Designing a minibinder against D-aminoacyl-tRNA deacylase

An isoleucine sits between a lysine and a threonine on a strand of D-aminoacyl-tRNA deacylase from Eubacteriales, a greasy spot in polar surroundings. That strand, a second strand and a helix form the site for our 94-residue minibinder. Every structure and effect described here comes from a prediction model, and real binding may differ.

The target: MRAVVSRVDSAVCRVDGKITGKIDKGMLVIVGFSVEDTEEEVIKTASKVGKLRIFPDNDGKISKSAPDIGGSALVISNFTLYGRVKRTNRPDFTRSCPADRANEYFELFKKELSAHLPVETGIFGAHMHIESLNDGPVTLIIDSEEF

The starting binder: RVVPERAGKPYLAVATSQEPEEDDKGKPYQLRRARFVVYNEAGKIVYNGSISSPVPPELPLPPLTDRERAYAREVLAEFGLSPDSEVVVLARRQ

The predicted pose of the binder on its target:
Amino acid sequence: MRAVVSRVDSAVCRVDGKITGKIDKGMLVIVGFSVEDTEEEVIKTASKVGKLRIFPDNDGKISKSAPDIGGSALVISNFTLYGRVKRTNRPDFTRSCPADRANEYFELFKKELSAHLPVETGIFGAHMHIESLNDGPVTLIIDSEEF
Amino acid sequence: RVVPERAGKPYLAVATSQEPEEDDKGKPYQLRRARFVVYNEAGKIVYNGSISSPVPPELPLPPLTDRERAYAREVLAEFGLSPDSEVVVLARRQ
């Protein structure tokens, strides 16, 4: 699986003009699942995200996790994270997990991350409007195949 | 407000709140939040889930919605807690 994690001062997800999830300081976490994913990839990635040390301490050194600073996570499912653009400008999404399995993995990711900090979400499969104020920026691409 | 900790027994606390919001057409609604916090026998937080949803301005804070009750049952089952004796509900209106 892939997670794109941004450090934010705030983030909001809206569907049909109404808020589905809203956080102050914390992480915007965009997740995508592949056809090759298992529950193991989901669990270990959620733990990695919950423990990411991307927040400054009192001396300004990047040393603290979102839980350490009382931060929250806004978690958004996005199948396009496995999109490929090769020779044409048309993305290919054939590596993306089917919607039913992706929804099960999204709920598992949400559950596992909720053991670390408060989790807000979008709506799986909805057309979502996401607003965030990136702090830094600090943005990490976390791929479960790399750890 | 936060429910007093119960030393020696784990429990689920559910805190609900509502705050006024406007949609993209300026129509008022309430943003309802429910937090689902599990405390272990030592009083440490071991789970911290939430649900956010738009609701009509007149929706009462208690009782919990059907969705919130369903979510609470899933959390209780995950932690092996009894549904009727190990849940505490708090409510706030903004």

In each round a script mutates the parent sequence, meaning the best design so far, and the variant is compared with it. Mutations always belong to the binder, and the residues they contact belong to the target.

Round 1. D24→A/L31→N/Y47→L/Y71→S changes a loop aspartate lying against the target's G17, strand residues packing on I19 and S114, and a helix tyrosine that grazes K110. Computed binding goes down sharply, and the variant is dropped. The model cannot place it with confidence, so explanations are guesses, but polar asparagine seems a poor partner for the target's isoleucine.

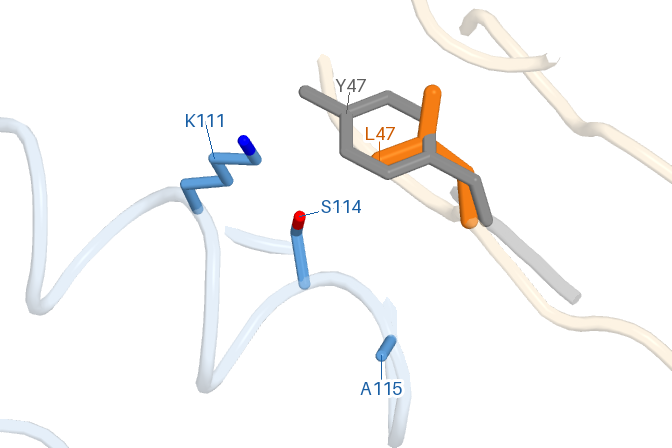
Y47→L near the target's K111, S114 and A115, with the old side chain gray, the new one orange and target residues blue. Here and below, any dashes link polar atoms that lie close in one sampled model; the text counts only contacts that most of the models share.

Round 2. In the parent sequence, E21 packs on the target's I19 and forms a salt bridge with K22, D23 and P54 rest on K18, and R35 brushes P118. E21→Q/D23→E/R35→Y/P54→G brings a large predicted loss, with no reliable pose. Glutamine lacks the charge for a salt bridge, and glycine gives up proline's rigid packing surface; either could contribute.

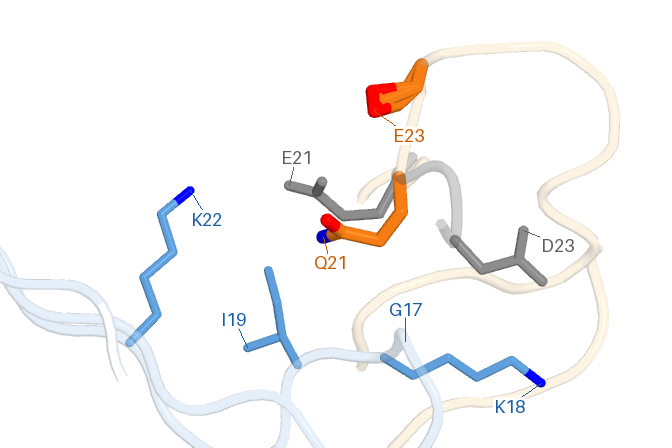
E21→Q/D23→E overlaid on the parent's pose, beside the target's G17, K18, I19 and K22.

Round 3. D23→N/R33→L/R35→F/V46→I revisits positions 23 and 35, along with an arginine that hydrogen-bonds to the backbone of the target's K22 and a valine just reaching A115. The modelled interaction gets much weaker, and its geometry becomes uncertain. One possible cost is that leucine's side chain cannot donate the arginine's hydrogen bond.

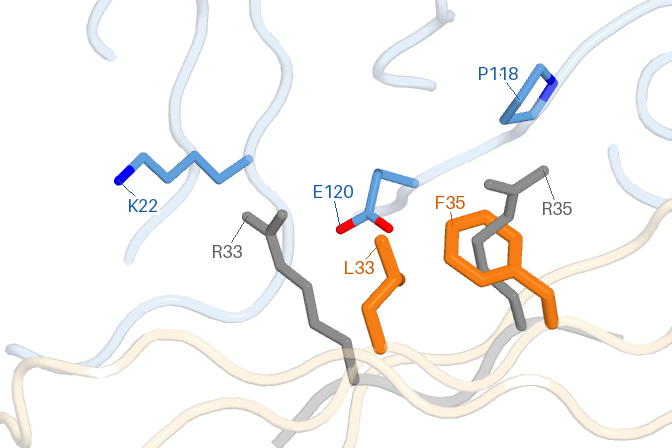
R33→L/R35→F on the parent's pose, with the target's K22, P118 and E120.

Round 4. The binder's E19, E21 and R33 all engage the target's K22, while Y47 lies on S114. Replacing them with E19→I/E21→S/R33→E/Y47→L is predicted to be very damaging, and no convincing complex emerges. Changing so many partners of the same lysine may be too much at once, though the tyrosine could also matter.

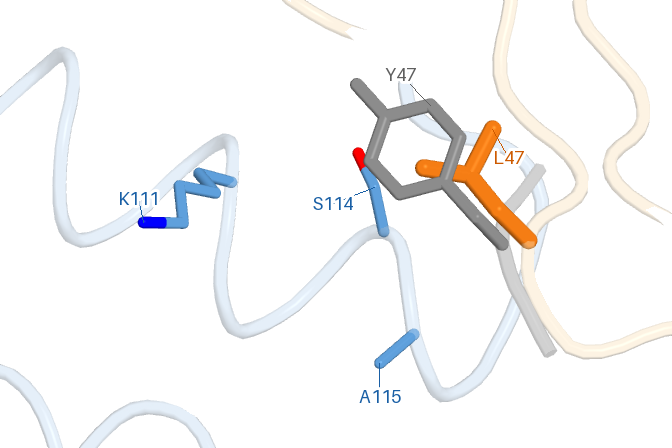
Y47→L superimposed on the parent's pose, near the target's K111, S114 and A115.

Round 5. E21→P/N48→S alters the glutamate beside the target's I19 and K22, plus a strand asparagine that packs on P118 and shares a backbone hydrogen bond with S114. Computed binding falls steeply, leaving the placement unresolved. Proline has no backbone NH and may distort the binder's first strand, while serine offers the target's P118 less surface.

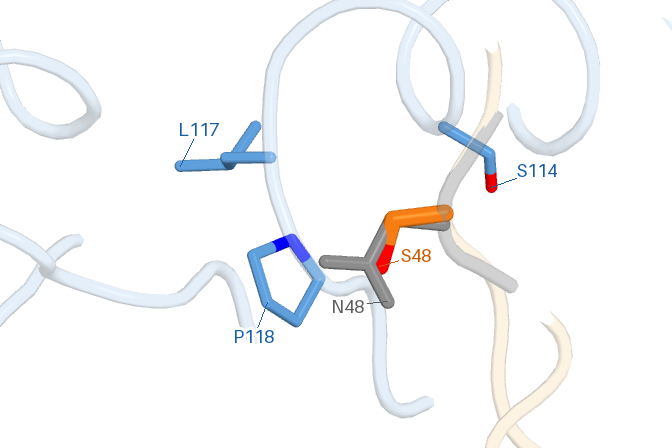
N48→S in the parent's pose, next to the target's S114, L117 and P118.

Round 6. E22→Y/R33→E/V46→L/N48→D combines a position that has no steady target contact with those facing the target's K22, A115, and S114 and P118, respectively. The result is a large predicted loss without a trustworthy pose. Glutamate at position 33 would put negative charge near the target's E120, a plausible source of repulsion.

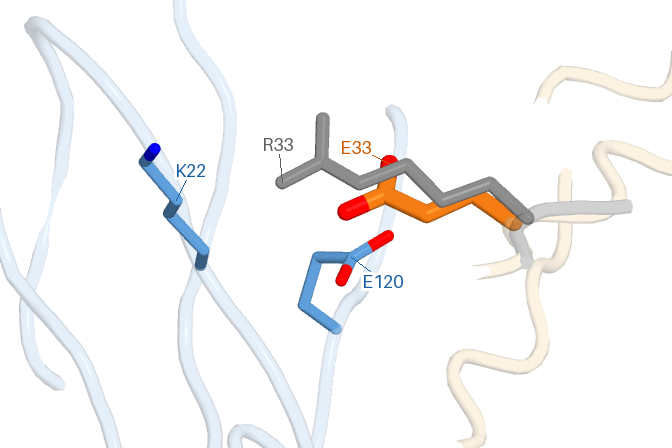
R33→E laid onto the parent's pose, with the target's K22 and E120.

Round 7. E19→T/D24→M replaces a salt-bridge partner of the target's K22 and the loop residue against G17. The modelled interaction gets weaker, and the binder's position is in doubt. Aspartate often stabilizes turns, so methionine might unsettle this loop, but its effect cannot be separated from the threonine's.

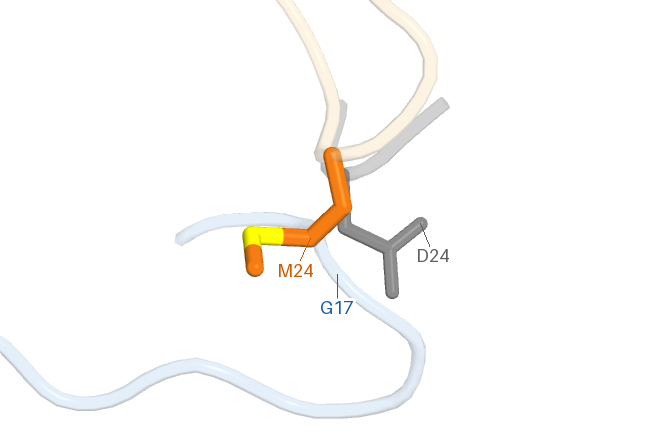
D24→M beside the target's G17.

Round 8. The binder's E21, D23 and L31 line the target's K18–K22 stretch, and its helix residue E78 packs on K111 and forms a salt bridge with it. With E21→R/D23→G/L31→K/E78→F, computed binding drops a long way and no dependable pose remains. Removing acids while adding bases probably suits this lysine-rich surface badly.

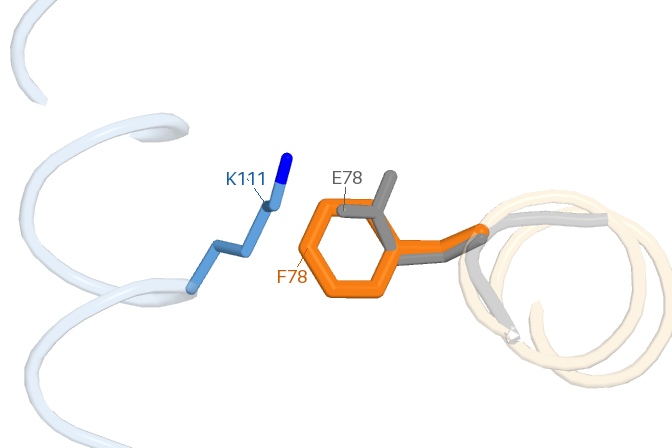
E78→F overlaid on the parent's pose, facing the target's K111.

Round 9. Y29→Q/S50→Y removes a tyrosine that packs on the target's K18 and hydrogen-bonds to the I19 backbone, and a serine that hydrogen-bonds to E120 and the V119 backbone. The pair is predicted to be highly damaging, with no clear binding arrangement. Glutamine may lack the tyrosine's reach and flat face, while a ring at position 50 may crowd the target's strand.

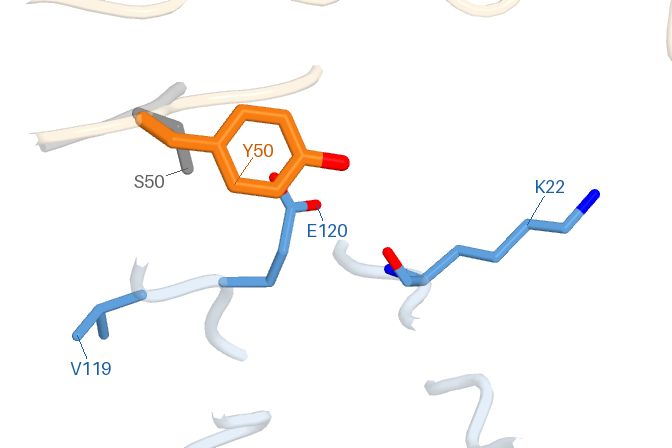
S50→Y on the parent's pose, among the target's K22, V119 and E120.

Round 10. R33→Q/R35→N/Y47→L/Y71→W changes the contacts with the target's K22 backbone and S114, plus glancing ones with P118 and K110. The modelled interaction becomes far weaker and cannot be located reliably. Y47→L has now appeared repeatedly in predicted losses, but always in company, so its own cost is unknown.

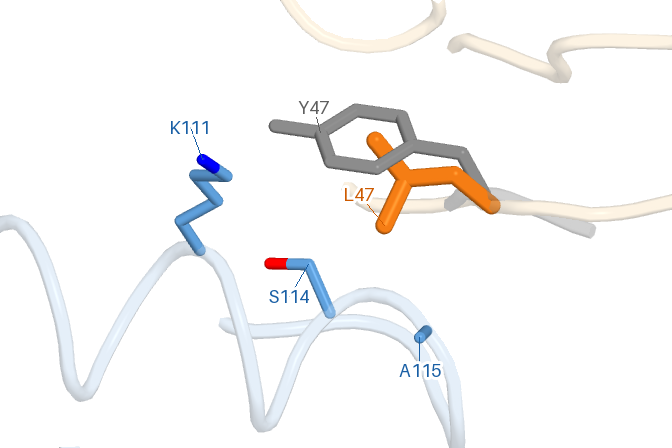
Y47→L placed in the parent's pose, alongside the target's K111, S114 and A115.

Round 11. The binder's D24 lies against the target's G17, and its Y71 only skims K110. D24→A/Y71→M sends computed binding down, again without a firm pose. As in round 7, losing the loop aspartate is a possible cause, though the helix tyrosine may matter more than its light contact suggests.

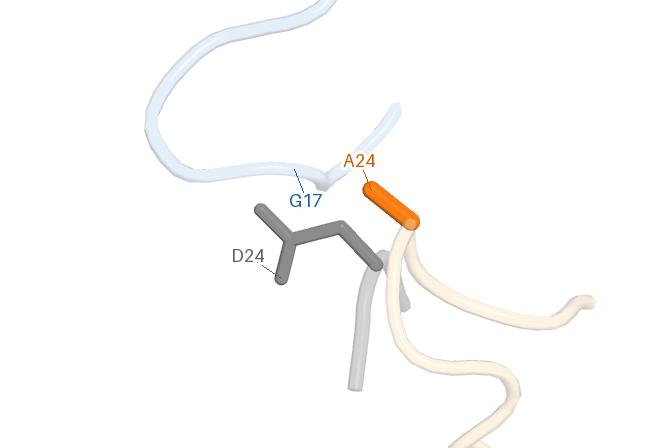
D24→A next to the target's G17.

Round 12. E21→Y/V46→T/Y47→K/S52→K replaces the glutamate on the target's I19 and K22, the residues facing A115 and S114, and a serine hydrogen-bonded to E120. A large predicted loss follows, and the model settles on no particular complex. The new lysines may be unwelcome so close to the target's own K22 and K111.

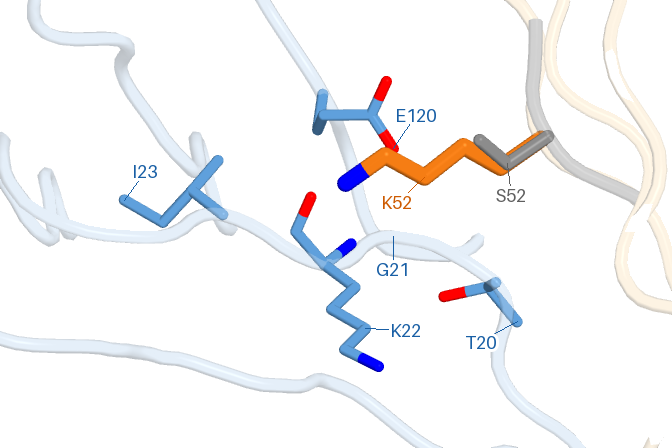
S52→K superimposed on the parent's pose, with the target's T20, G21, K22, I23 and E120.

Round 13. E19→I/E22→L/D23→N/S50→T swaps first-strand acids that pair with the target's K22, make no steady contact and rest on K18, respectively, as well as the serine at V119 and E120. Computed binding goes far down, and the pose is unreliable. Threonine keeps the hydroxyl but adds a branch, so both crowding and lost negative charge are candidates.

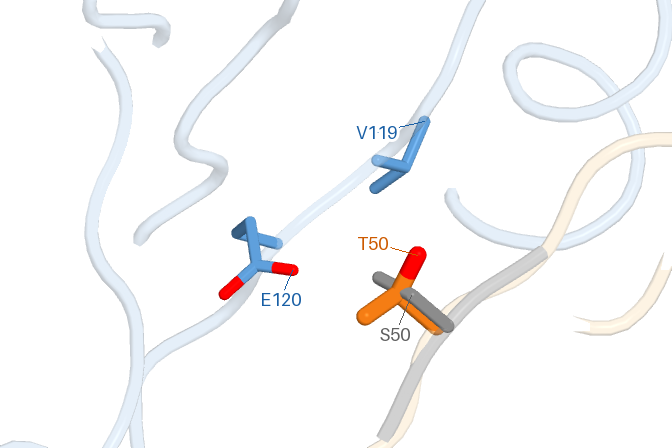
S50→T in the parent's pose, against the target's V119 and E120.

Round 14. D23→L/E78→R exchanges the acids that contact the target's K18 and K111. This is predicted to be severely damaging, with no credible placement, and the starting design remains the parent sequence. Arginine at position 78 probably turns attraction to the target's K111 into repulsion.

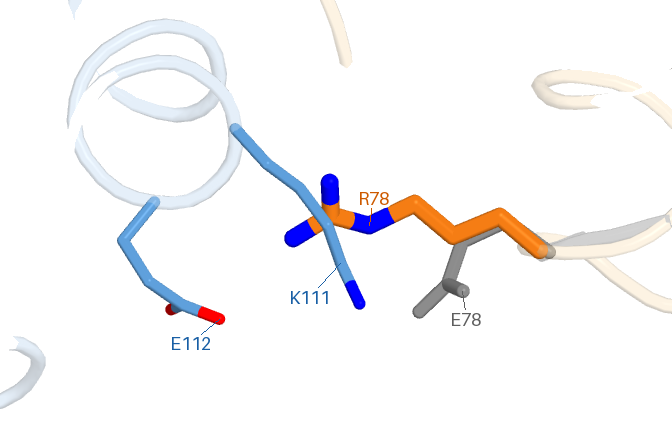
E78→R laid onto the parent's pose, near the target's K111 and E112.

Round 15. G49→M/A91→L replaces a third-strand glycine that scarcely reaches the target's S114 and a fourth-strand alanine with no steady contact. The modelled interaction gets much stronger, and this variant becomes the parent sequence. M49 packs on the target's K110, S114 and V119, apparently filling space between helix and strand with a flexible, nonpolar side chain. The binder's N48 gains backbone hydrogen bonds with S114 and V119, and Y47 shifts from S114 to K111. Meanwhile E19 loses its salt bridge with the target's K22, and S50 loses its side-chain bond to the V119 backbone. L91 still makes no steady contact, so methionine is the likelier cause, although neither mutation is tested alone.

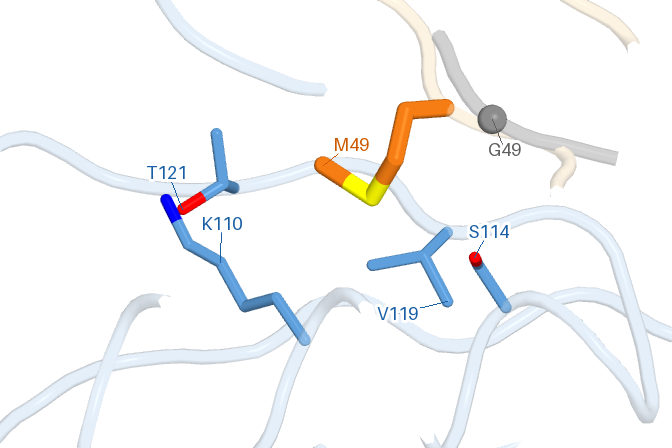
G49→M among the target's K110, S114, V119 and T121.

Round 16. E21→Y/R35→W puts aromatic rings in place of the glutamate on the target's I19 and K22 and the arginine that skims P118 and E120. Computed binding goes down, so the parent sequence stays. Y21 still packs on I19 but cannot form the salt bridge, and W35 only grazes E120. The binder also loses D24's backbone hydrogen bond with G17 and S50's packing on E120. The rings seem to add too little packing to repay these changes.

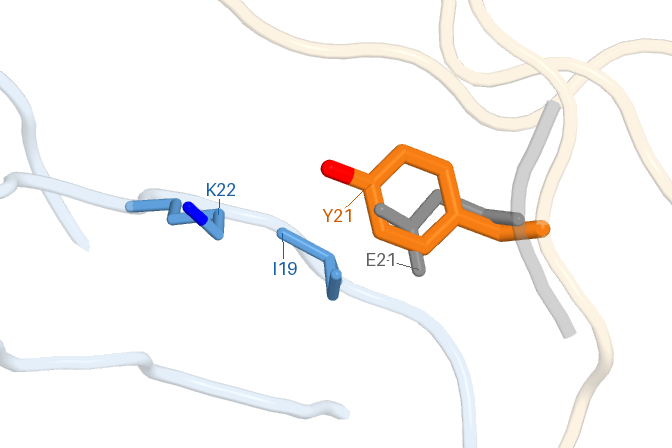
E21→Y beside the target's I19 and K22.

Round 17. The binder's Y47 and E78 both contact the target's K111, M49 packs on K110, S114 and V119, and E21 meets I19 and K22. E21→L/Y47→K/M49→Y/E78→M produces a large predicted loss and no well-defined complex, and is set aside. The target's K111 would lose its acidic partner and gain a like-charged neighbor, and a rigid tyrosine may not fit where methionine does.

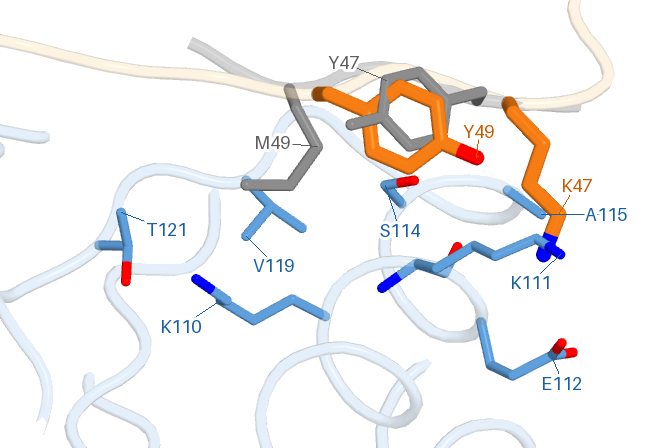
M49→Y/Y47→K overlaid on the parent's pose, with the target's K110, K111, E112, S114, A115, V119 and T121.

Round 18. A7→P/A13→H/L31→V/P62→Q changes the leucine on the target's I19, together with two loop positions and a first-strand position that have no steady contact. The combination is predicted to be advantageous and is kept. V31 still packs on I19, the other new residues make no steady contact, and S50 stops packing on E120. The contacts do not explain the gain; valine's preference for strands, or a subtle change in the fold, may contribute.

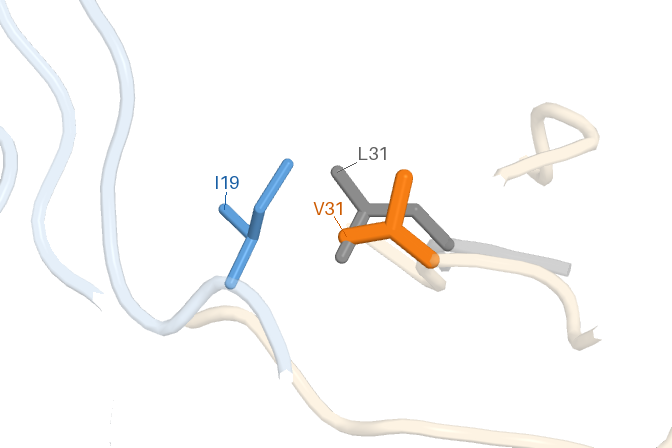
L31→V against the target's I19.

The best design overall comes from round 18 and carries A7→P/A13→H/L31→V/G49→M/P62→Q/A91→L. Its computed binding is far stronger than the starting design's, and its interface is predicted with confidence.

The final binder: RVVPERPGKPYLHVATSQEPEEDDKGKPYQVRRARFVVYNEAGKIVYNMSISSPVPPELPLQPLTDRERAYAREVLAEFGLSPDSEVVVLLRRQ

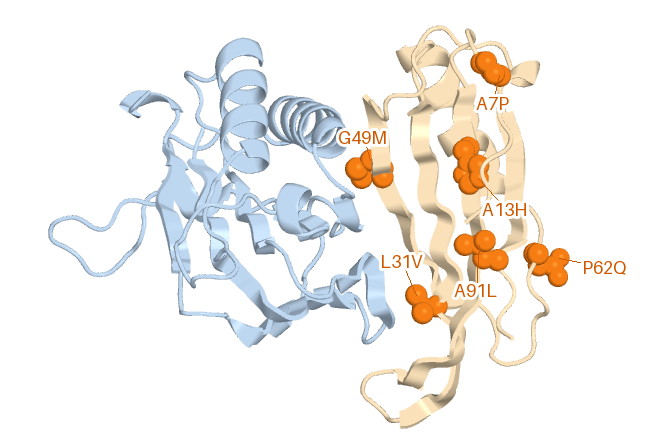
The whole final complex, with the target pale blue, the binder pale orange and side chains that differ from the start as orange spheres.

What the predictions favor on this target is a binder strand anchored by backbone hydrogen bonds, with nonpolar packing beside it. The binder's N48 bonds to the target's S114 and V119 and packs on P118, S50 bonds to the V119 backbone, and S52 to the T20 backbone. Position 49 appears to want a flexible hydrophobic side chain such as methionine, reaching K110, S114 and V119.

Around the target's I19, the models favor a compact hydrophobic residue at binder position 31, with E21 alongside. Y29 bonds to the I19 backbone and joins P54 on K18, while D24 holds the loop against G17. Opposite charges complete the interface: the binder's E78, with Y47 nearby, meets the target's K111, and its R33 pairs with E120.

The predictions argue against adding positive charge near the target's lysines, placing an acid at position 33, putting bulky residues at 50 or 52, or inserting proline at 21. Because every mutation is tested alongside others, these cautions are inferences about individual positions.